The target is a HIRAN domain-containing protein from Acinetobacter.

Target sequence: MVDIVGEQSYQANLRKIAGPKQEKSKYVEVMARVVSEPFNAYDKNAVKIEINGLTVGYLSRNDAKLLAGKVINKTVPALINGGWLDNDSEGSYGVKLGIQSLNELI

Starting minibinder sequence: PPPLTEEEQREAQAIYELMSQEEKLRVIAEAQRVGGDSPEDRVAFYRFVRSFIARHRARLRAA

Modelled complex:
Amino acid sequence: MVDIVGEQSYQANLRKIAGPKQEKSKYVEVMARVVSEPFNAYDKNAVKIEINGLTVGYLSRNDAKLLAGKVINKTVPALINGGWLDNDSEGSYGVKLGIQSLNELI
Amino acid sequence: PPPLTEEEQREAQAIYELMSQEEKLRVIAEAQRVGGDSPEDRVAFYRFVRSFIARHRARLRAA
């Protein structure tokens, strides 16, 4: 599985997709769109992850750099996890791509 | 020139996604070429994106 980054900025979107936080960690299997974002003002190599048309994060800068120059536009399996709330703790939503390597995105 | 707005980035992205594979490759190559890390390179990038939008906006109407 491949980790993504930036989920912290998209917690509201992840709540819409996976539902409100609950006592147990989420385990929501979805399909994610992985797409190049060449007009991103912060990183021209940026590769965005969307679920249900909502942005949920990006590939890390290092992973995006490995894909530089390629047109990325794939739908792949993904897992939404985290998103728990109990008496002792609370966790943010997280996302992992259900691929074994970045080559599956080319 | 001012920094790109989110709206400008979304519009440019929407146009790009309607393009052919060959056109997308050219856009990615051009964005890489103008996109350095310096403040001057950021200005060049903003101009590139705004010019791209102006040249290609009609594609959104056709879709």
């Amino acid at each position: 599985m491949v980790d993504i980054v930036g989920e912290q900025s998209y917690q509201a979107n992840l709540r819409k997709i996976a539902g409100p936080k609950q006592e147990k960690s989420k385990y929501v299997e979805v399909m994610a769109r992985v797409v190049s974002e060449p007009f991103n003002a912060y990183d021209k190599n940026a590769v965005k992850i969307e679920i249900n048309g909502l942005t949920v994060g990006y590939l890390s800068r290092n992973d995006a750099k490995l894909l530089a120059g390629k047109v990325i536009n794939k739908t792949v399996p993904a897992l939404i996890n985290g998103g728990w709330l109990d008496n002792d703790s609370e966790g943010s939503y997280g996302v992992k791509l259900g691929i074994q390597s970045l080559n599956e995105l080319i | 020139p001012p920094p790109l707005t989110e709206e400008e980035q979304r519009e440019a992205q929407a146009i790009y996604e309607l393009m052919s594979q060959e056109e997308k490759l050219r856009v990615i190559a051009e964005a890489q070429r103008v996109g350095g890390d310096s403040p001057e390179d950021r200005v060049a990038f903003y101009r590139f994106v705004r010019s791209f939008i102006a040249r290609h906006r009609a594609r959104l109407r056709a879709a």

All structures and effects described here come from computational prediction, and no binding was measured.

## Design 1: L4M/F45Y/F52L

When L4M/F45Y/F52L is introduced into the starting binder, predicted binding declines sharply. In the binder's third helix, Phe45 originally rests against target Phe39, Asn40 and Lys44. Tyr45 keeps only Phe39 of these, although it adds hydrogen bonds to the backbone of target Pro38 and Phe39. Leu52 still meets target Phe39, and loop residue 4 remains peripheral. Binder Ile28 and Ala31 each lose a contact, suggesting that the new hydrogen bonds do not compensate for disturbed packing. The starting binder remains the incumbent, the best design so far.

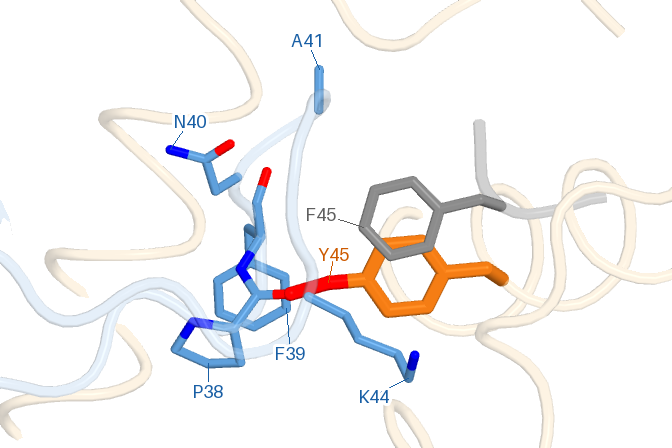
F45Y beside target Pro38, Phe39, Asn40 and Lys44, with the old side chain in gray, the new one in orange and target residues in blue. These views use one predicted model apiece and draw its polar contacts as dashes; the description keeps to bonds found in a majority of the models.

## Design 2: L4F/Y16R/I28V

With L4F/Y16R/I28V, the binder is predicted to bind far more weakly than the incumbent, and no reliable complex emerges. Binder Tyr16, in the first helix, normally covers target Pro38 and Phe39, while Ile28, in the second, reaches target Pro38, Gly69 and Val71. A charged arginine and a shorter valine plausibly serve this nonpolar surface poorly, though the mutations cannot be judged separately.

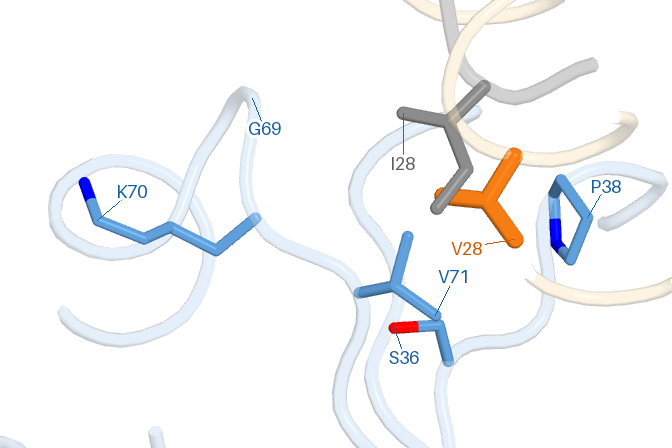
I28V with target Pro38, Gly69 and Val71.

## Design 3: Q13R/G36D/F45Q

If Q13R/G36D/F45Q is adopted, the incumbent is expected to be much the better binder. Binder Gln13, in the first helix, hydrogen-bonds to the backbone of target Ser36 and lies against target Glu37. Arg13 loses both interactions and approaches the like-charged target Lys48. Gln45 gives up the aromatic contact with target Phe39 while bonding to the Pro38 backbone. Binder Asp36, in a loop, forms a salt bridge with target Lys44 but also sits near target Asp43, so its benefit is uncertain.

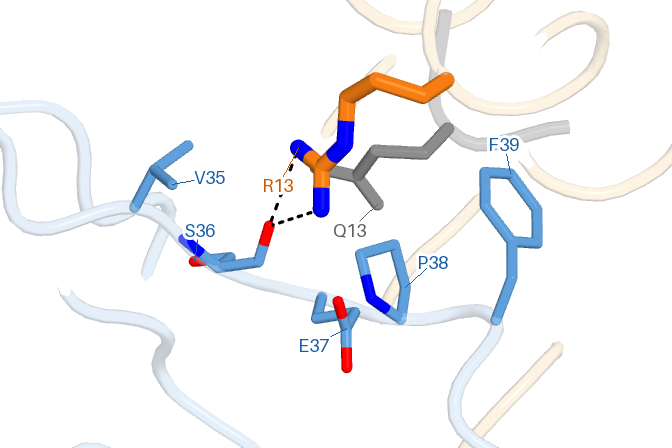
Q13R with target Ser36, Glu37 and Pro38.

## Design 4: V49I

If V49I is engineered into the incumbent, the target is predicted to find it a looser partner. Both side chains touch target Phe39 from the third helix, but binder Ala31 now loses target Pro38. The extra methylene may crowd Phe39 and shift the neighbouring packing.

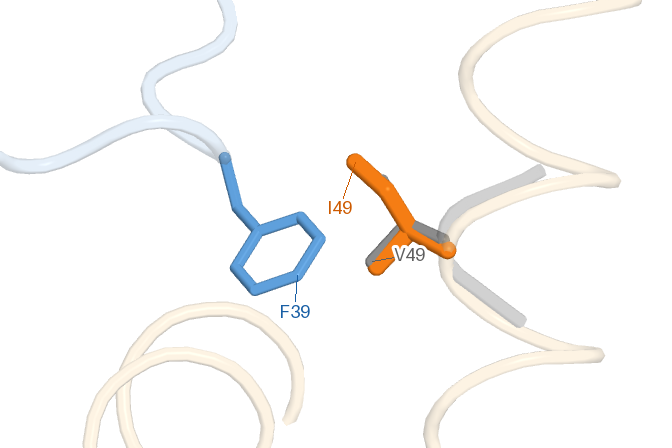
V49I beside target Phe39.

## Design 5: Q13R/I28L/Q32G

Introducing Q13R/I28L/Q32G causes a steep decline in predicted binding, leaving no dependable model of the complex. The mutations remove the binder glutamines that hydrogen-bond to target Ser36 and Asn45, and reshape the side chain facing target Pro38. Glycine may also destabilize the second helix.

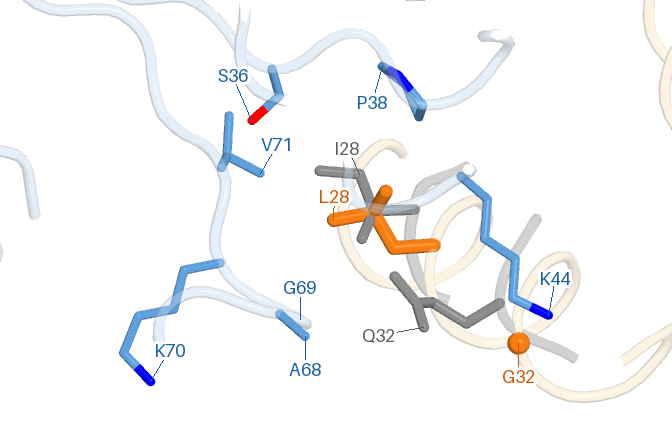
I28L and Q32G with target Pro38, Gly69 and Val71.

## Design 6: Q13V

The Q13V binder is computed to bind far more weakly than the incumbent, and cannot be placed confidently on the target. Valine is short and has no side-chain group able to hydrogen-bond to the backbone of target Ser36. Since this mutation stands alone, it suggests that Gln13 anchors the first helix.

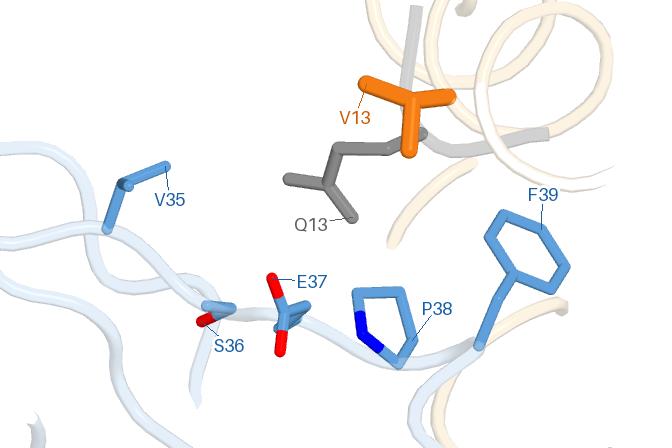
Q13V with target Val35, Ser36 and Glu37.

## Design 7: L4M/I28L/F52H

With L4M/I28L/F52H in place, the incumbent is predicted to remain the better binder by a wide margin. Met4 rests on target Ala41, Leu28 retains the isoleucine's partners and adds target Lys70, and His52 still touches target Phe39. The contacts do not explain the decline, although a polar histidine may be a poorer neighbour for that ring.

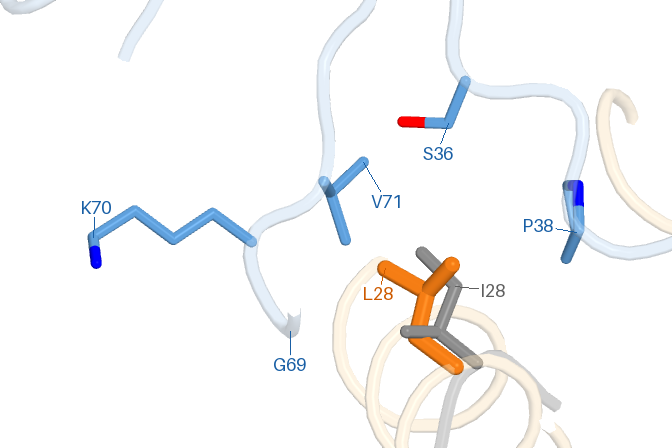
I28L with target Pro38, Gly69, Lys70 and Val71.

## Design 8: Q13N/Y16V/Q32S

Given Q13N/Y16V/Q32S, the target is expected to find the binder a much looser partner, and no convincing bound arrangement appears. All three side chains shrink. Asn13 keeps an amide but may fall short of target Ser36, Ser32 may miss target Asn45, and Val16 offers no ring to cover target Pro38 and Phe39.

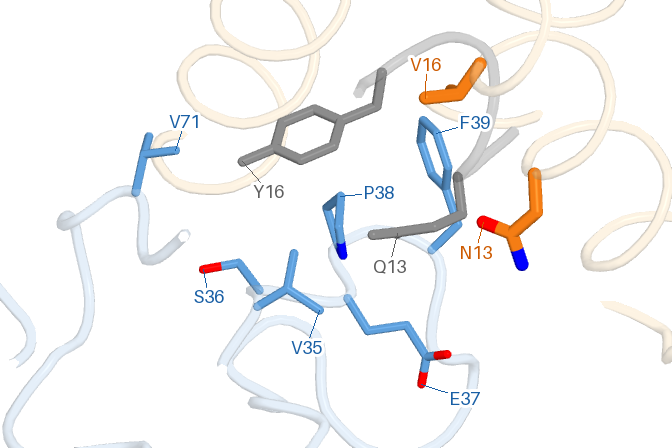
Q13N and Y16V with target Ser36, Glu37, Pro38 and Phe39.

## Design 9: K24Q/L25E/A58S

When K24Q/L25E/A58S is introduced, predicted binding improves. Binder positions 24 and 25, in the second helix, contact target Val71 before and after, while position 58 has no persistent partner. Elsewhere, binder Leu4 and Gln9 settle against target Ala41 and Gln32 against target Gly69, as Gln21 and Ala31 lose contacts. The binder may sit slightly differently, and its more negative charge could suit the nearby target Lys70, but no single mutation can be credited. This design becomes the incumbent.

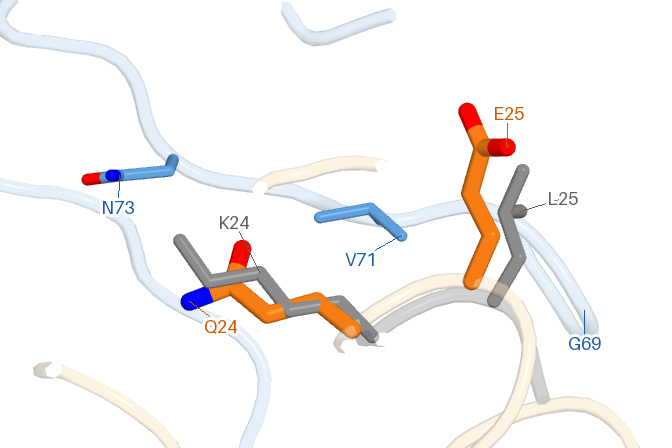
K24Q and L25E with target Gly69, Val71 and Asn73.

## Design 10: F52Y

The F52Y variant is predicted to bind more weakly than the new incumbent. Tyr52 still meets target Phe39, but binder Phe48 loses that residue and Leu4 loses target Ala41. The added hydroxyl finds no hydrogen-bond partner on the target and may displace the surrounding side chains.

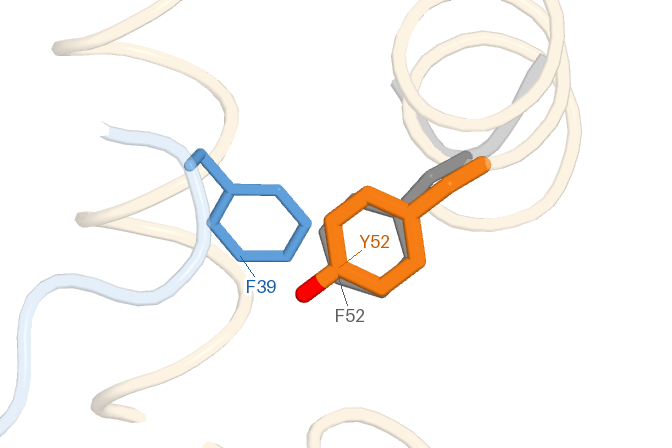
F52Y beside target Phe39.

## Design 11: I28Y/F45V/V49F

If I28Y/F45V/V49F goes ahead, the incumbent is expected to stay the better binder. Tyr28 extends to target Ser36 and Lys70 and hydrogen-bonds to the Gly69 backbone, and Phe49 maintains contact with target Phe39. Val45, however, loses its hold on the target, as do binder Leu4 and Gln24. Binder Glu17 gains a salt bridge to target Lys48 but nears target Glu50. The redistributed bulk appears to cost more than the new contacts return.

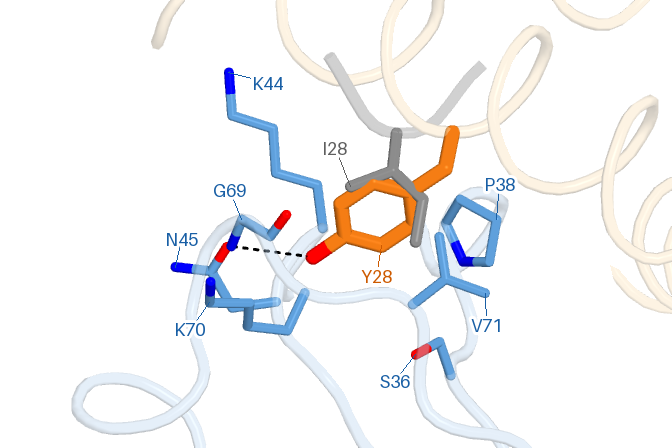
I28Y with target Ser36, Pro38, Gly69, Lys70 and Val71.

## Design 12: V27H

Engineering V27H into the incumbent gives the target a looser partner in the prediction. Val27 touches target Phe39 from the second helix, whereas His27 makes no lasting contact. A compact nonpolar side chain seems to fit here better than a polar ring.

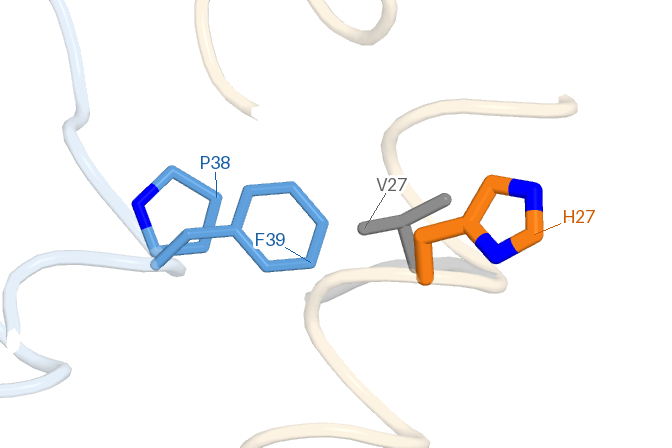
V27H with target Pro38 and Phe39.

## Design 13: Q13R

When Q13R is introduced alone, predicted binding falls steeply. Arg13 again abandons target Ser36 and Glu37 and lies near target Lys48. Binder Leu4 and Gln9 lose target Ala41, which Phe45 and Tyr46 now touch instead. Repulsion may contribute, but the neutral valine also fares badly, so loss of the glutamine's backbone hydrogen bond is the likelier common cause.

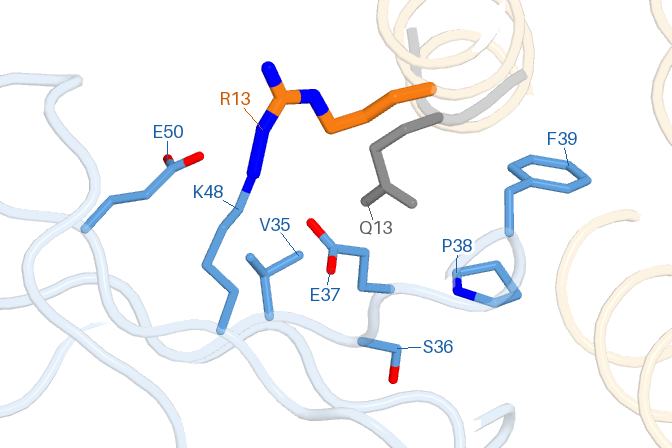
Q13R with target Ser36, Glu37, Lys48 and Glu50.

## Design 14: Q24V/F48L/F52N

Carrying Q24V/F48L/F52N, the binder is computed to bind far more weakly, with no trustworthy position on the target. Two third-helix rings that contact target Phe39 disappear together, and the side chain facing target Val71 shortens. Dismantling the aromatic surroundings of Phe39 is a plausible cause.

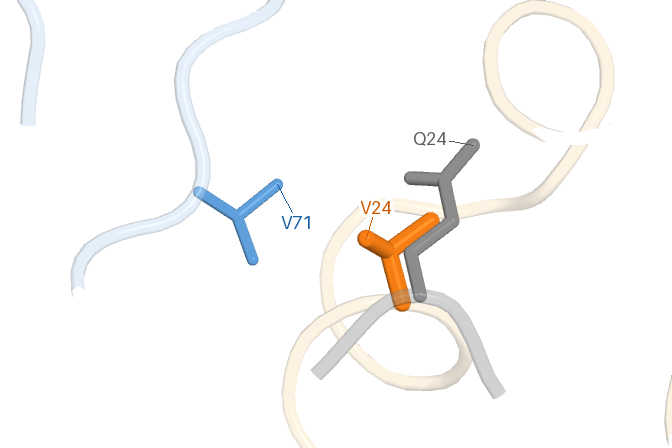
Q24V beside target Val71.

## Design 15: F48W

If F48W is adopted, the incumbent is predicted to be outperformed. Trp48 preserves the contact with target Phe39, and binder Val27 gains one with target Pro38. The broader indole ring probably fills the space around Phe39 more completely. The mutation is carried forward in the new incumbent.

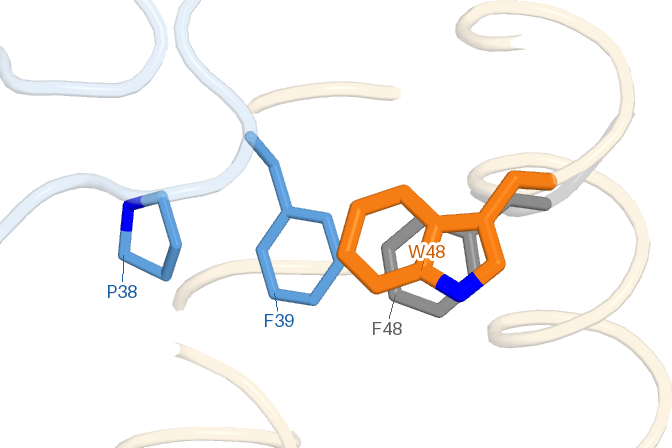
F48W with target Pro38 and Phe39.

## Design 16: W48V/V49Y/F52L

If W48V/V49Y/F52L is built into this binder, the target is expected to find it a looser partner. Val48 and Leu52 both lose target Phe39, leaving only Tyr49 of the three against it, and binder Leu4 leaves target Ala41. One ring at position 49 apparently cannot replace those at 48 and 52.

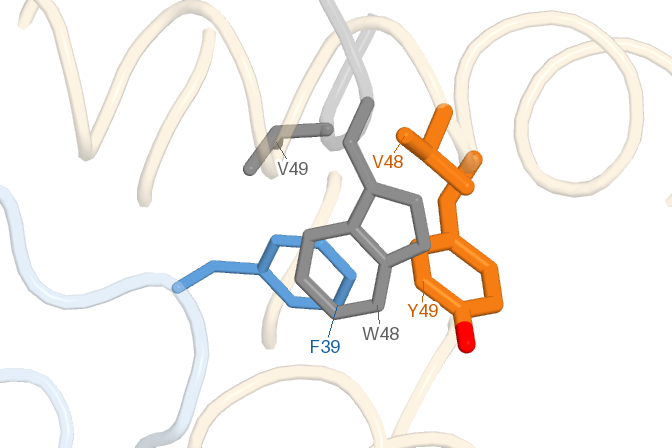
V49Y and W48V beside target Phe39, with the old binder laid onto the new pose.

## Design 17: Q9M/V43Q/V49T

When Q9M/V43Q/V49T is introduced, predicted binding improves. Met9, in the first helix, keeps the packing against target Asn40 and Ala41 but forfeits the hydrogen bond to the Ala41 backbone. Thr49, close to valine in shape, still touches target Phe39, and position 43 remains without a steady partner. Binder Phe45 gains target Ala41. Better packing around this alanine may explain the gain, although the mutations are not tested separately. All three are retained.

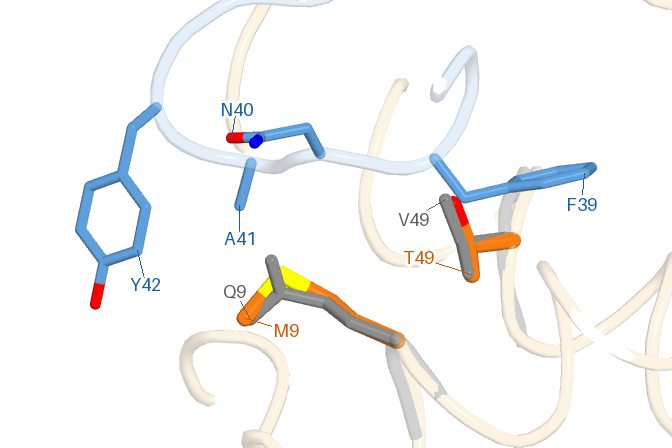
Q9M and V49T with target Phe39, Asn40 and Ala41.

## What the target favors

Design 17 is the best overall. It combines Q9M/K24Q/L25E/V43Q/F48W/V49T/A58S, has a confidently modelled interface and is predicted to bind far better than the starting binder.

Final sequence: PPPLTEEEMREAQAIYELMSQEEQERVIAEAQRVGGDSPEDRQAFYRWTRSFIARHRSRLRAA

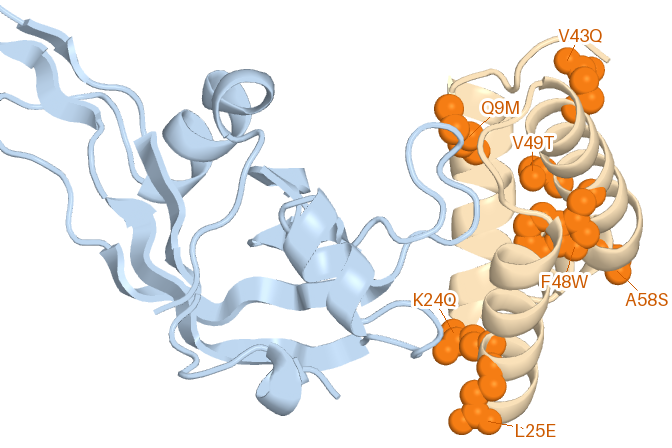
The final complex, with the target in pale blue, the binder in pale orange and side chains that differ from the start as orange spheres.

The predictions favor a binder that encloses the target's Pro38–Phe39 loop with all three helices. Aromatic residues at binder positions 16, 45, 48 and 52 line this site, with tryptophan preferred to phenylalanine at 48 and phenylalanine to tyrosine at 52. Compact side chains complete it: Ala12, Val27, and valine or threonine at 49. Ile28 bridges target Pro38 and Val71, though its replacements appear only alongside other mutations.

Among the polar contacts, the evidence is strongest for Gln13 and its hydrogen bond to the target Ser36 backbone. Binder Glu17 and Gln32 also persist, pairing with target Arg33 and Asn45. The margins appear more permissive, accepting methionine at binder position 9 and polar residues at 24 and 25. The predictions argue against replacing Gln13, stripping rings from around target Phe39, enlarging position 49 or placing histidine at 27, and they show that extra hydrogen bonds or salt bridges need not offset lost packing.